Nanobody variants against the S4 domain-containing protein YaaA

The surface this nanobody covered on YaaA, an S4 domain-containing protein from an Armatimonadota bacterium, ran from an N-terminal strand through an arginine-bearing loop to a partly hydrophobic helix and the loop beyond it. All the structures were modeled, and every verdict on binding is a prediction from those models, not a measurement.

Target sequence: MTEVPVRTGVITLGQLLKFIGMIPTGGEIKSFLMETSIKVNGEHENRRGRKLSPGDVVEVEGHEAVTLTIADM

Starting nanobody: QVQLVETGGGLVQPGGSLRLSCTASGFTLDQYIDNWVRQAPGKGLEWLSSITSILGRTTYADSVKGRFTISRDNAKNTLYLQMNSLQPDDTAVYFCARTDFSEDEFDIDYWGQGTQVTVSS

Co-folded model of the target and the binder:
Amino acid sequence: MTEVPVRTGVITLGQLLKFIGMIPTGGEIKSFLMETSIKVNGEHENRRGRKLSPGDVVEVEGHEAVTLTIADM
Amino acid sequence: QVQLVETGGGLVQPGGSLRLSCTASGFTLDQYIDNWVRQAPGKGLEWLSSITSILGRTTYADSVKGRFTISRDNAKNTLYLQMNSLQPDDTAVYFCARTDFSEDEFDIDYWGQGTQVTVSS
């Protein structure tokens, strides 16, 4: 389980995928979501605007699961 | 304390190469997006390259693509910029910078002090 720190605000699925580098350089998030199986907390998700919270677990086909943590301030 | 410290700048002749280093303390580089940015004399800031959290995907400004290479050594908590085929217009102060996600957007929250690179014959 890989942890990603988030300081404040609400990160979306699309933003998380860009932040951790799962979207290929020059690729579009829309195409990636149409082609890749993604689950948030065990449920299939394909919307880039899906809002995520600390403790959420994001599973992307072919990669280790990622969980959000609250970053120290 | 979060800190970024650049080293490796200096004077180099046109066509030469130089490798910049940026050592981080107070955080781990691979949990953030890490950037190189430069500022030429009398000019604004120019983003050069980024490497993403975790998977380490890289992106480059067109002006340096093919000549500069960003990399990260997680064991040393150090970011690198390998600069090849340097020309006089690459003369600038080079900064490393950290991007995090805060207040619904990506934003640079910490900068290094910068290191001077001068390309002159």
């Amino acid at each position: 389980m890989t942890e990603v720190p988030v300081r404040t605000g609400v990160i979306t699925l699309g933003q998380l995928l860009k932040f951790i580098g799962m979207i290929p350089t020059g690729g579009e998030i829309k195409s990636f979501l149409m082609e890749t199986s993604i689950k948030v907390n065990g449920e299939h998700e394909n919307r880039r605007g899906r809002k995520l919270s600390p403790g959420d677990v994001v599973e992307v086909e072919g990669h280790e699961a990622v969980t959000l943590t609250i970053a120290d301030m | 304390q979060v800190q970024l410290v650049e080293t490796g700048g200096g004077l180099v002749q046109p066509g030469g190469s130089l490798r910049l280093s940026c050592t981080a303390s107070g955080f781990t580089l691979d949990q953030y997006i890490d950037n190189w940015v430069r500022q030429a004399p009398g000019k604004g800031l120019e983003w050069l390259s980024s490497i993403t959290s975790i998977l380490g995907r890289t992106t480059y400004a067109d002006s340096v693509k093919g000549r500069f290479t960003i990399s990260r050594d997680n064991a040393k908590n150090t970011l690198y910029l390998q600069m090849n085929s340097l020309q006089p217009d690459d003369t600038a102060v080079y900064f490393c910078a950290r991007t995090d996600f805060s207040e619904d957007e990506f934003d640079i929250d910490y900068w290094g002090q910068g290191t001077q690179v001068t390309v002159s014959s």

Numbering is sequential along each chain, with no antibody scheme, and residues are the binder's unless marked as the target's. At the start, CDR1 touched target P5 and F19, CDR2 hydrogen-bonded to the backbone of target F19, I20 and G21, and CDR3 lay along the target's R7 loop and helix. Each design was made from the best design so far and compared with it.

1. L29->Y put a larger, aromatic side chain at a CDR1 position with no steady target contact. Predicted binding came out worse than for the start, which was kept. The variant could not be placed reliably on the target, so contacts offered no explanation. This position often points into the nanobody, and tyrosine may have disturbed the loop.

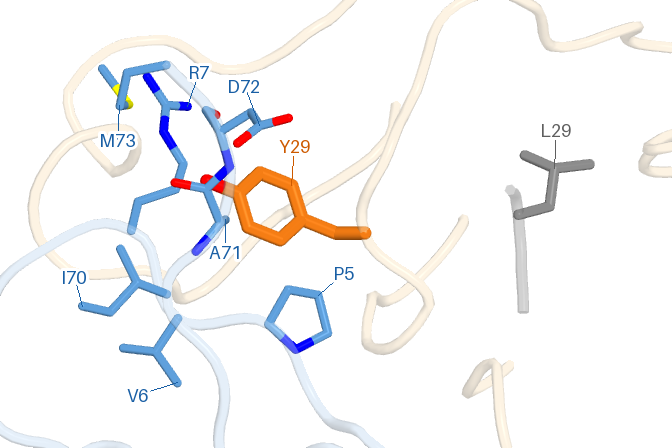
L29->Y laid onto the earlier pose, with the old side chain gray, the new one orange and target residues, including P5, R7 and D72, blue. Here and below, any dashes link polar atoms that lie close in one sampled model; only those that persist from model to model count as bonds in the text.

2. F101->L replaced a CDR3 ring that rested against target V6, V10, I11 and Q15. Predicted affinity rose far above that of the start, and the change was carried forward. Leucine kept target V6, I11 and Q15, reached F19 in place of V10, and formed a backbone-to-backbone hydrogen bond with target R7. That arginine lost both its salt bridge to D109 and its closeness to the like-charged R98. The smaller side chain probably fitted this hydrophobic patch better, letting the backbones pair.

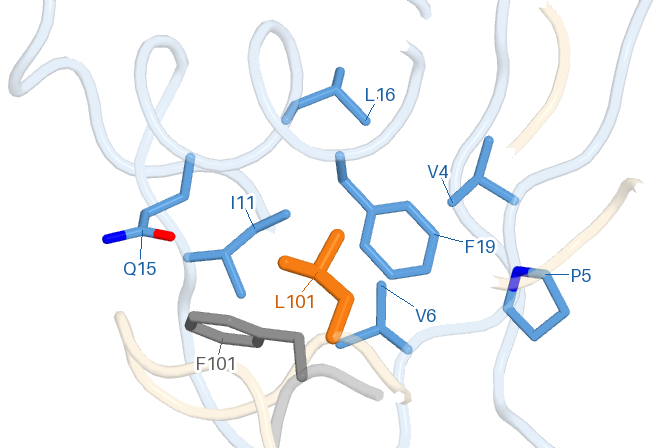
F101->L among target V6, I11, Q15, L16 and F19.

3. I33->L moved the branch point of a CDR1 side chain that touched target F19. Computed affinity worsened greatly, and isoleucine stayed. Leucine still touched target F19, so the contacts did not account for the loss. The exact shape of the β-branched isoleucine may have mattered.

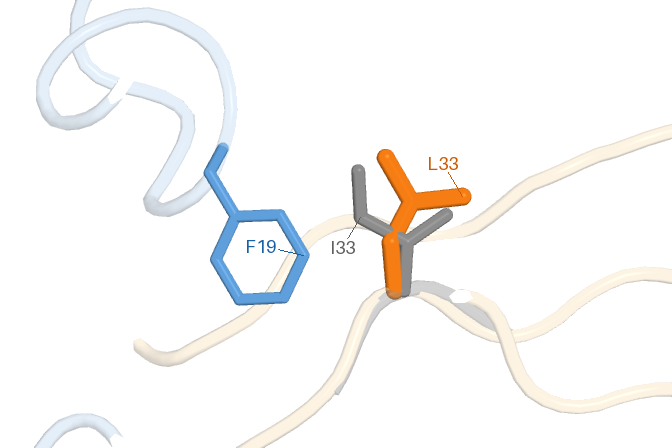
I33->L beside target F19.

4. D109->V removed a CDR3 charge that, in the best design so far, had no steady partner on the target. The modeling suggested much looser binding, and the change was dropped. No dependable pose emerged. The aspartate may have supported the base of CDR3, or its earlier pairing with target R7 may still have counted.

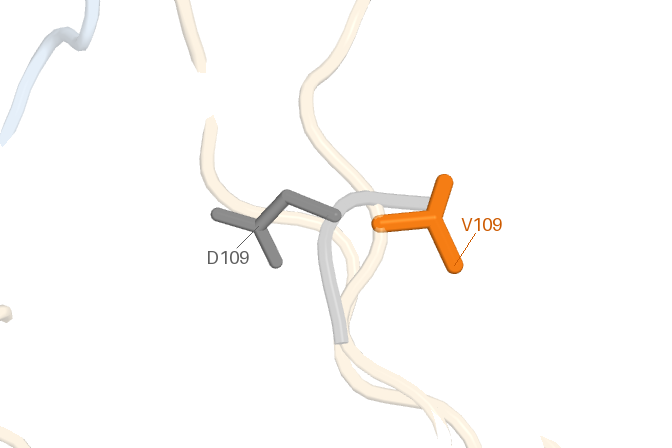
D109->V laid onto the earlier pose, with no target residue near enough to draw.

5. G26->T added a side chain where CDR1 only grazed target M73. The predicted verdict was a badly impaired binder, so glycine remained. The model gave no trustworthy placement. Glycine allows backbone angles that threonine resists, and the start of CDR1 may have needed them.

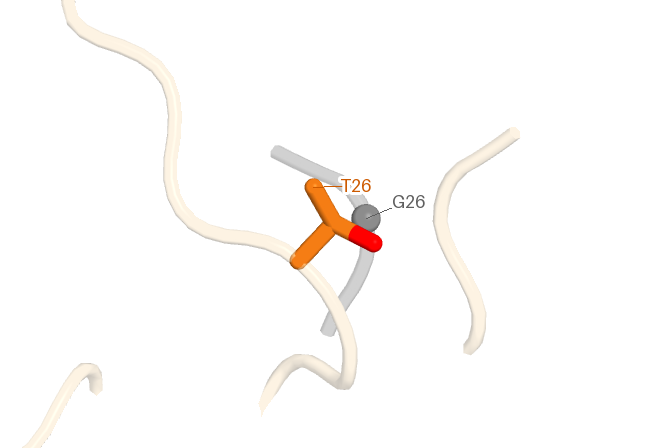
G26->T laid onto the earlier pose, with no target residue within drawing range.

6. S53->L enlarged a CDR2 residue that sat against target F19 and I20 and shared a backbone hydrogen bond with that F19. Against the best design so far, predicted binding was far worse, and the change was discarded. The complex was too uncertain to read. A hydrophobic side chain might seem suited to such neighbors, but closely paired backbones probably left no room for leucine.

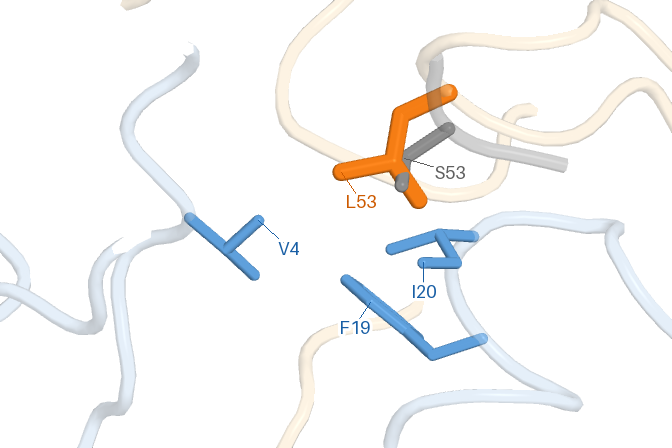
S53->L with target V4, F19 and I20.

7. T52->W + F106->T enlarged a CDR2 residue lying against target G21 and shrank a CDR3 residue covering target Q15, K18 and F19. The variant's expected affinity sank far below that of the best design so far, and neither change was kept. There was no reliable pose. Crowding by tryptophan and lost packing on the helix were both plausible, but this design could not separate them.

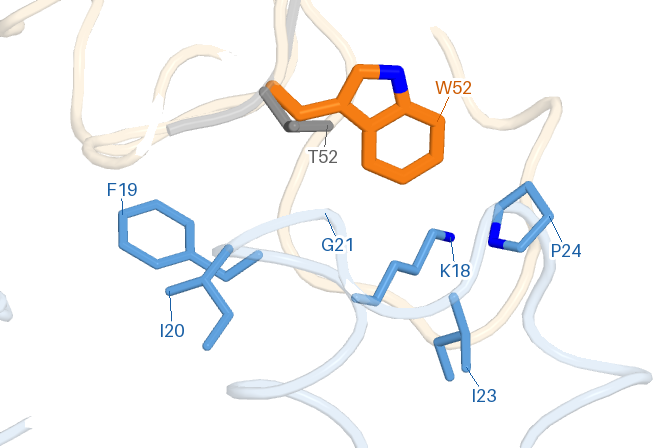
T52->W with target K18, F19, G21, I23 and P24.

8. T52->Y changed only the threonine that lay against target G21. Modeled affinity worsened sharply, so threonine stayed. This variant also lacked a credible pose. Both aromatic replacements fitted the idea that CDR2 ran too close to the target backbone to accommodate a ring here, although only tyrosine was tested alone.

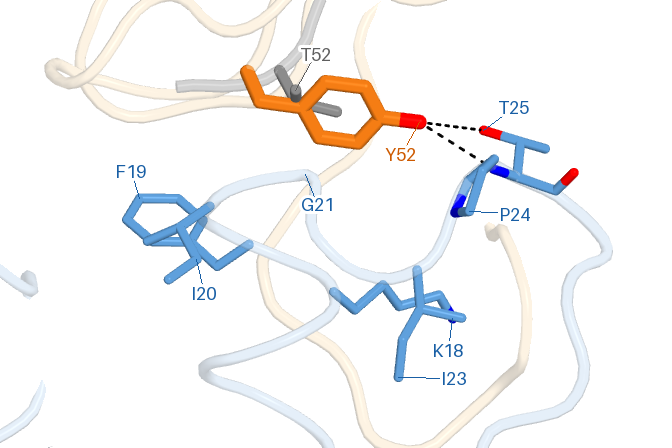
T52->Y with target K18, G21, I23, P24 and T25.

9. I33->W + R98->L altered the CDR1 contact with target F19 and a CDR3 arginine that brushed target M73. The modeled complex suggested much weaker binding, and both changes were dropped. Tryptophan touched target K18 and F19, leucine made no steady contact, and F106 lost its packing against target F19. The large indole may have displaced F106, though removing the arginine could also have hurt.

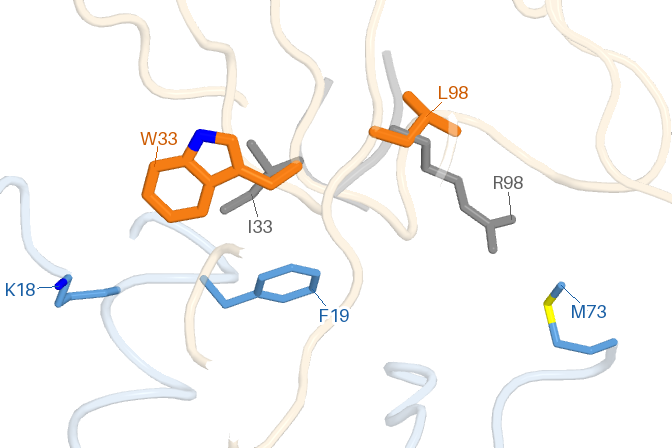
I33->W + R98->L with target K18, F19 and M73.

10. Q31->F replaced a polar CDR1 residue that leaned on target P5. The prediction was an impaired binder, and glutamine was retained. Phenylalanine touched target E3 as well as P5, while target R7 regained its salt bridge to D109 and its proximity to R98. The added contacts brought no net benefit, perhaps because a hydrophobic ring suited this partly charged strand poorly.

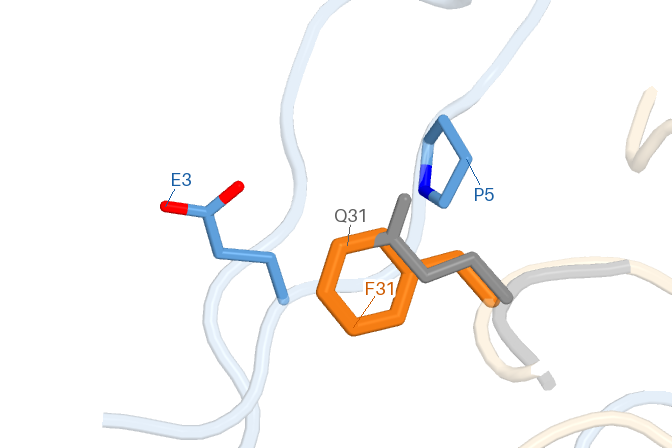
Q31->F beside target E3 and P5.

11. G56->D put an acid at a CDR2 position in faint contact with target I20. Predicted binding was far worse than for the best design so far, which stood. No clear binding arrangement emerged. Glycine may have permitted the turn that held L55 and R57 against the target backbone.

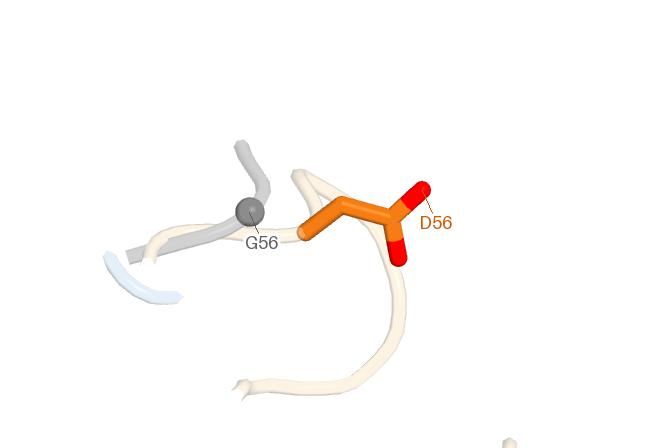
G56->D, with no target residue close enough to show.

12. R98->Y + Y110->F changed both ends of CDR3, where the arginine grazed target M73 and the tyrosine had no steady target contact. Expected affinity fell far below that of the best design so far, and the pair was set aside. Without a dependable pose, the cause stayed open. Both designs that replaced R98 fared badly, hinting at a role in supporting the loop, but each carried a second change.

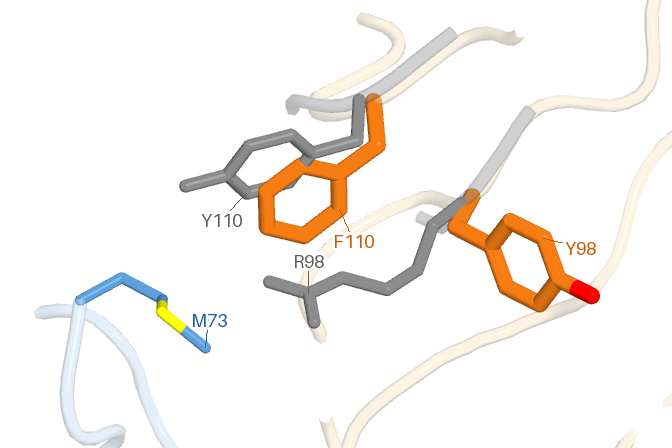
R98->Y + Y110->F laid onto the earlier pose, with target M73.

13. Y32->M + Y110->W removed a CDR1 ring that touched target P5 and enlarged a CDR3 ring with no lasting target contact. Computed affinity worsened greatly, and both tyrosines stayed. The variant could not be positioned with confidence. Aromatic rings pack well against proline, so losing Y32 was a plausible cost, but it was never tested alone.

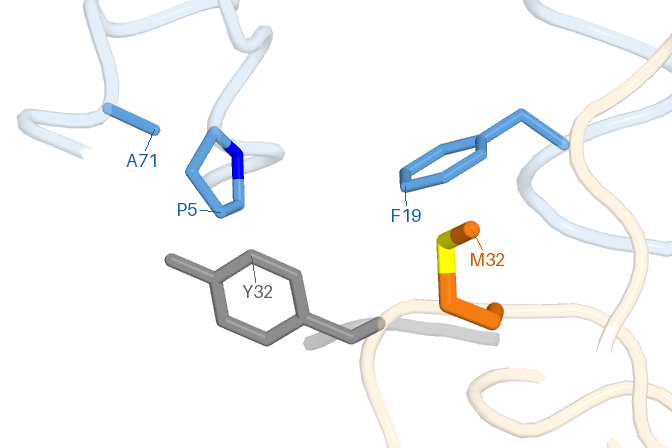
Y32->M with target P5, F19 and A71.

14. D30->M + D100->R removed two acids: one in CDR1 with no steady target contact, and one in CDR3 that lay against target R7 and formed a salt bridge with it. The modeled complex suggested tighter binding, and both changes were carried forward. M30 still had no steady contact, while R100 lay against target R7 despite their like charges. Further along, D104 gained a backbone-to-backbone hydrogen bond with target V10, packing against target I11 and a hydrogen bond to target T12. A resettled CDR3 may have outweighed the lost salt bridge, though neither change could be credited alone.

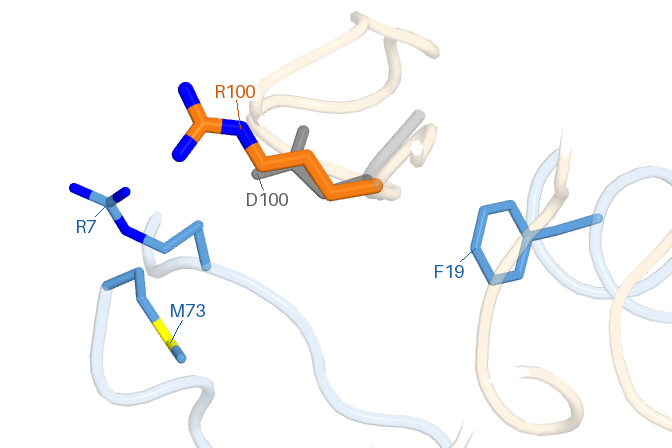
D100->R with target R7, F19 and M73.

15. R100->N + E105->G replaced the arginine next to target R7 and a CDR3 glutamate that only skimmed target Q15. The predicted verdict was an improved binder, and this became the best design so far. Asparagine stayed against target R7 without the charge repulsion, and glycine still skimmed target Q15. V2 and F27 now touched target D72, and Y32 hydrogen-bonded to its backbone. In exchange, L101 lost target V6, S102 lost target R7, and D104 lost its backbone pairing with target V10. Relief of repulsion, a more flexible loop, or both may have let the nanobody engage the target's C-terminal tail.

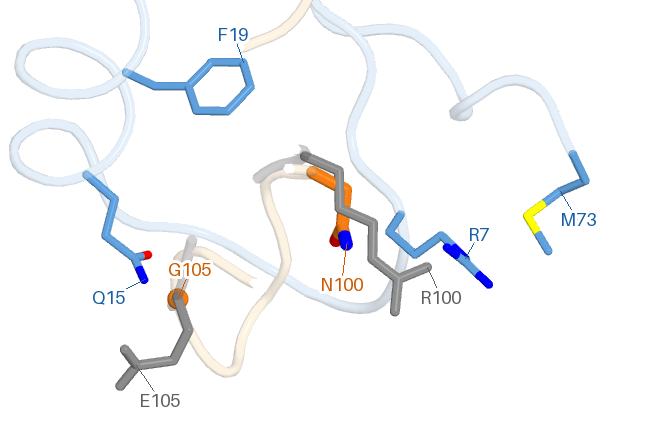
R100->N + E105->G with target R7, Q15, F19 and M73.

16. Q31->F + N100->E changed the residues resting on target P5 and R7, respectively. Predicted binding came out far worse than for the best design so far, and neither change was kept. Phenylalanine touched target T2 and P5, and glutamate formed a salt bridge with target R7, but the contacts that V2, F27 and Y32 had gained with target D72 disappeared. The salt bridge apparently could not make up for that. Since Q31->F had already hurt alone, the glutamate's share was uncertain.

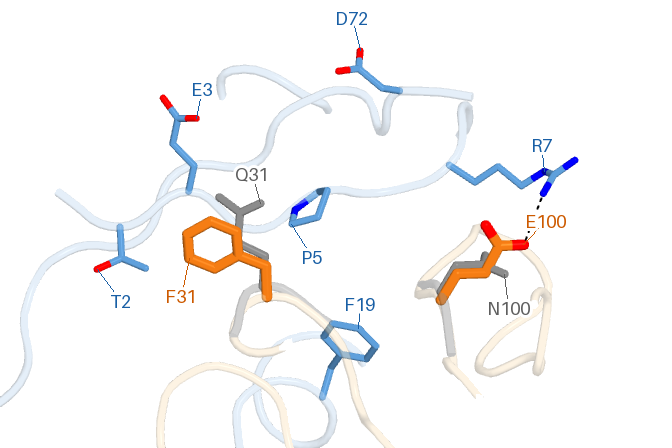
Q31->F + N100->E with target T2, P5, R7 and D72.

17. Q31->Y + L101->F replaced the glutamine on target P5 and the leucine that touched target I11, L16 and F19 while pairing with the backbone of target R7. Predicted affinity sank far below that of the best design so far, and the pair was dropped. Tyrosine kept target P5, F101 touched target V6, I11, Q15, L16 and F19, and F106 gained target Q15. However, position 101 no longer paired with the target backbone, and the same contacts with target D72 were lost. This agreed with the earlier single changes at both positions, suggesting that rings there added contact at the expense of overall fit.

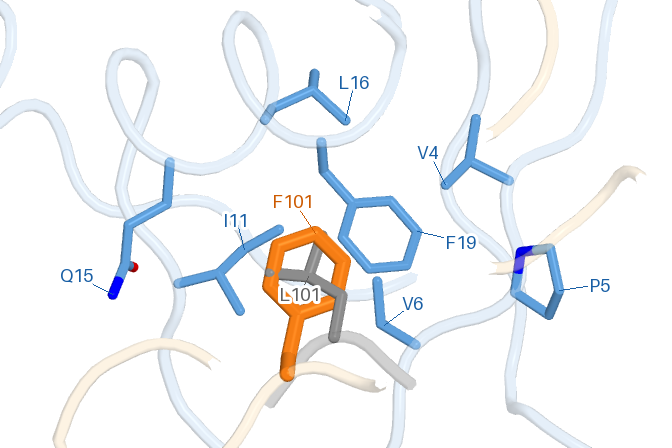
L101->F among target V6, I11, Q15, L16 and F19.

The best design overall was design 15, predicted to bind far better than the start. It differed from the start by D30->M + D100->N + F101->L + E105->G, and its interface was modeled with confidence.

Final sequence: QVQLVETGGGLVQPGGSLRLSCTASGFTLMQYIDNWVRQAPGKGLEWLSSITSILGRTTYADSVKGRFTISRDNAKNTLYLQMNSLQPDDTAVYFCARTNLSEDGFDIDYWGQGTQVTVSS

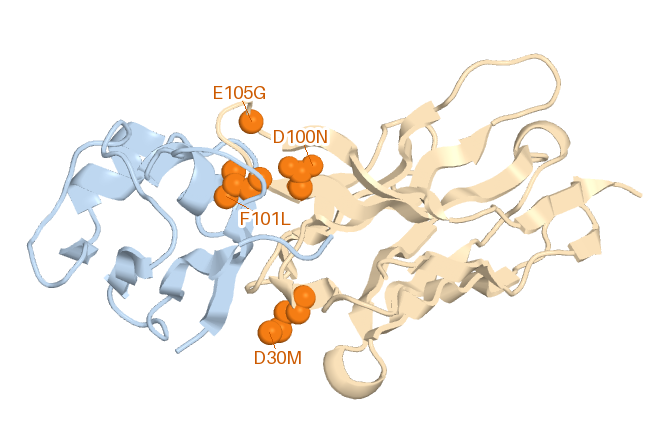
The whole final complex, with the target pale blue, the binder pale orange and the side chains that differ from the start as orange spheres.

For this target, the predictions favored closely fitted hydrophobic side chains around target F19, supported by backbone hydrogen bonds. The clearest preference was leucine over phenylalanine at binder position 101, where it packed against target I11, L16 and F19 and paired with the backbone of target R7. Isoleucine at 33 and phenylalanine at 106 also covered target F19. In CDR2, the models favored small residues at 52 and 53 and glycine at 56, with S53, L55 and R57 bonding to the target backbone.

Beside target R7, the favored design had a neutral asparagine at 100, which arrived together with glycine at 105, while D109 supplied the salt bridge. V2, F27, Y32 and R98 held the target's tail at D72. The predictions argued against aromatic rings at 29, 31, 52 and 101, against bulk at 53, and against assuming that an acid at 100 would help just because it faced an arginine. They also favored keeping G26, G56 and D109, whose replacement was costly even when they showed little or no contact with the target.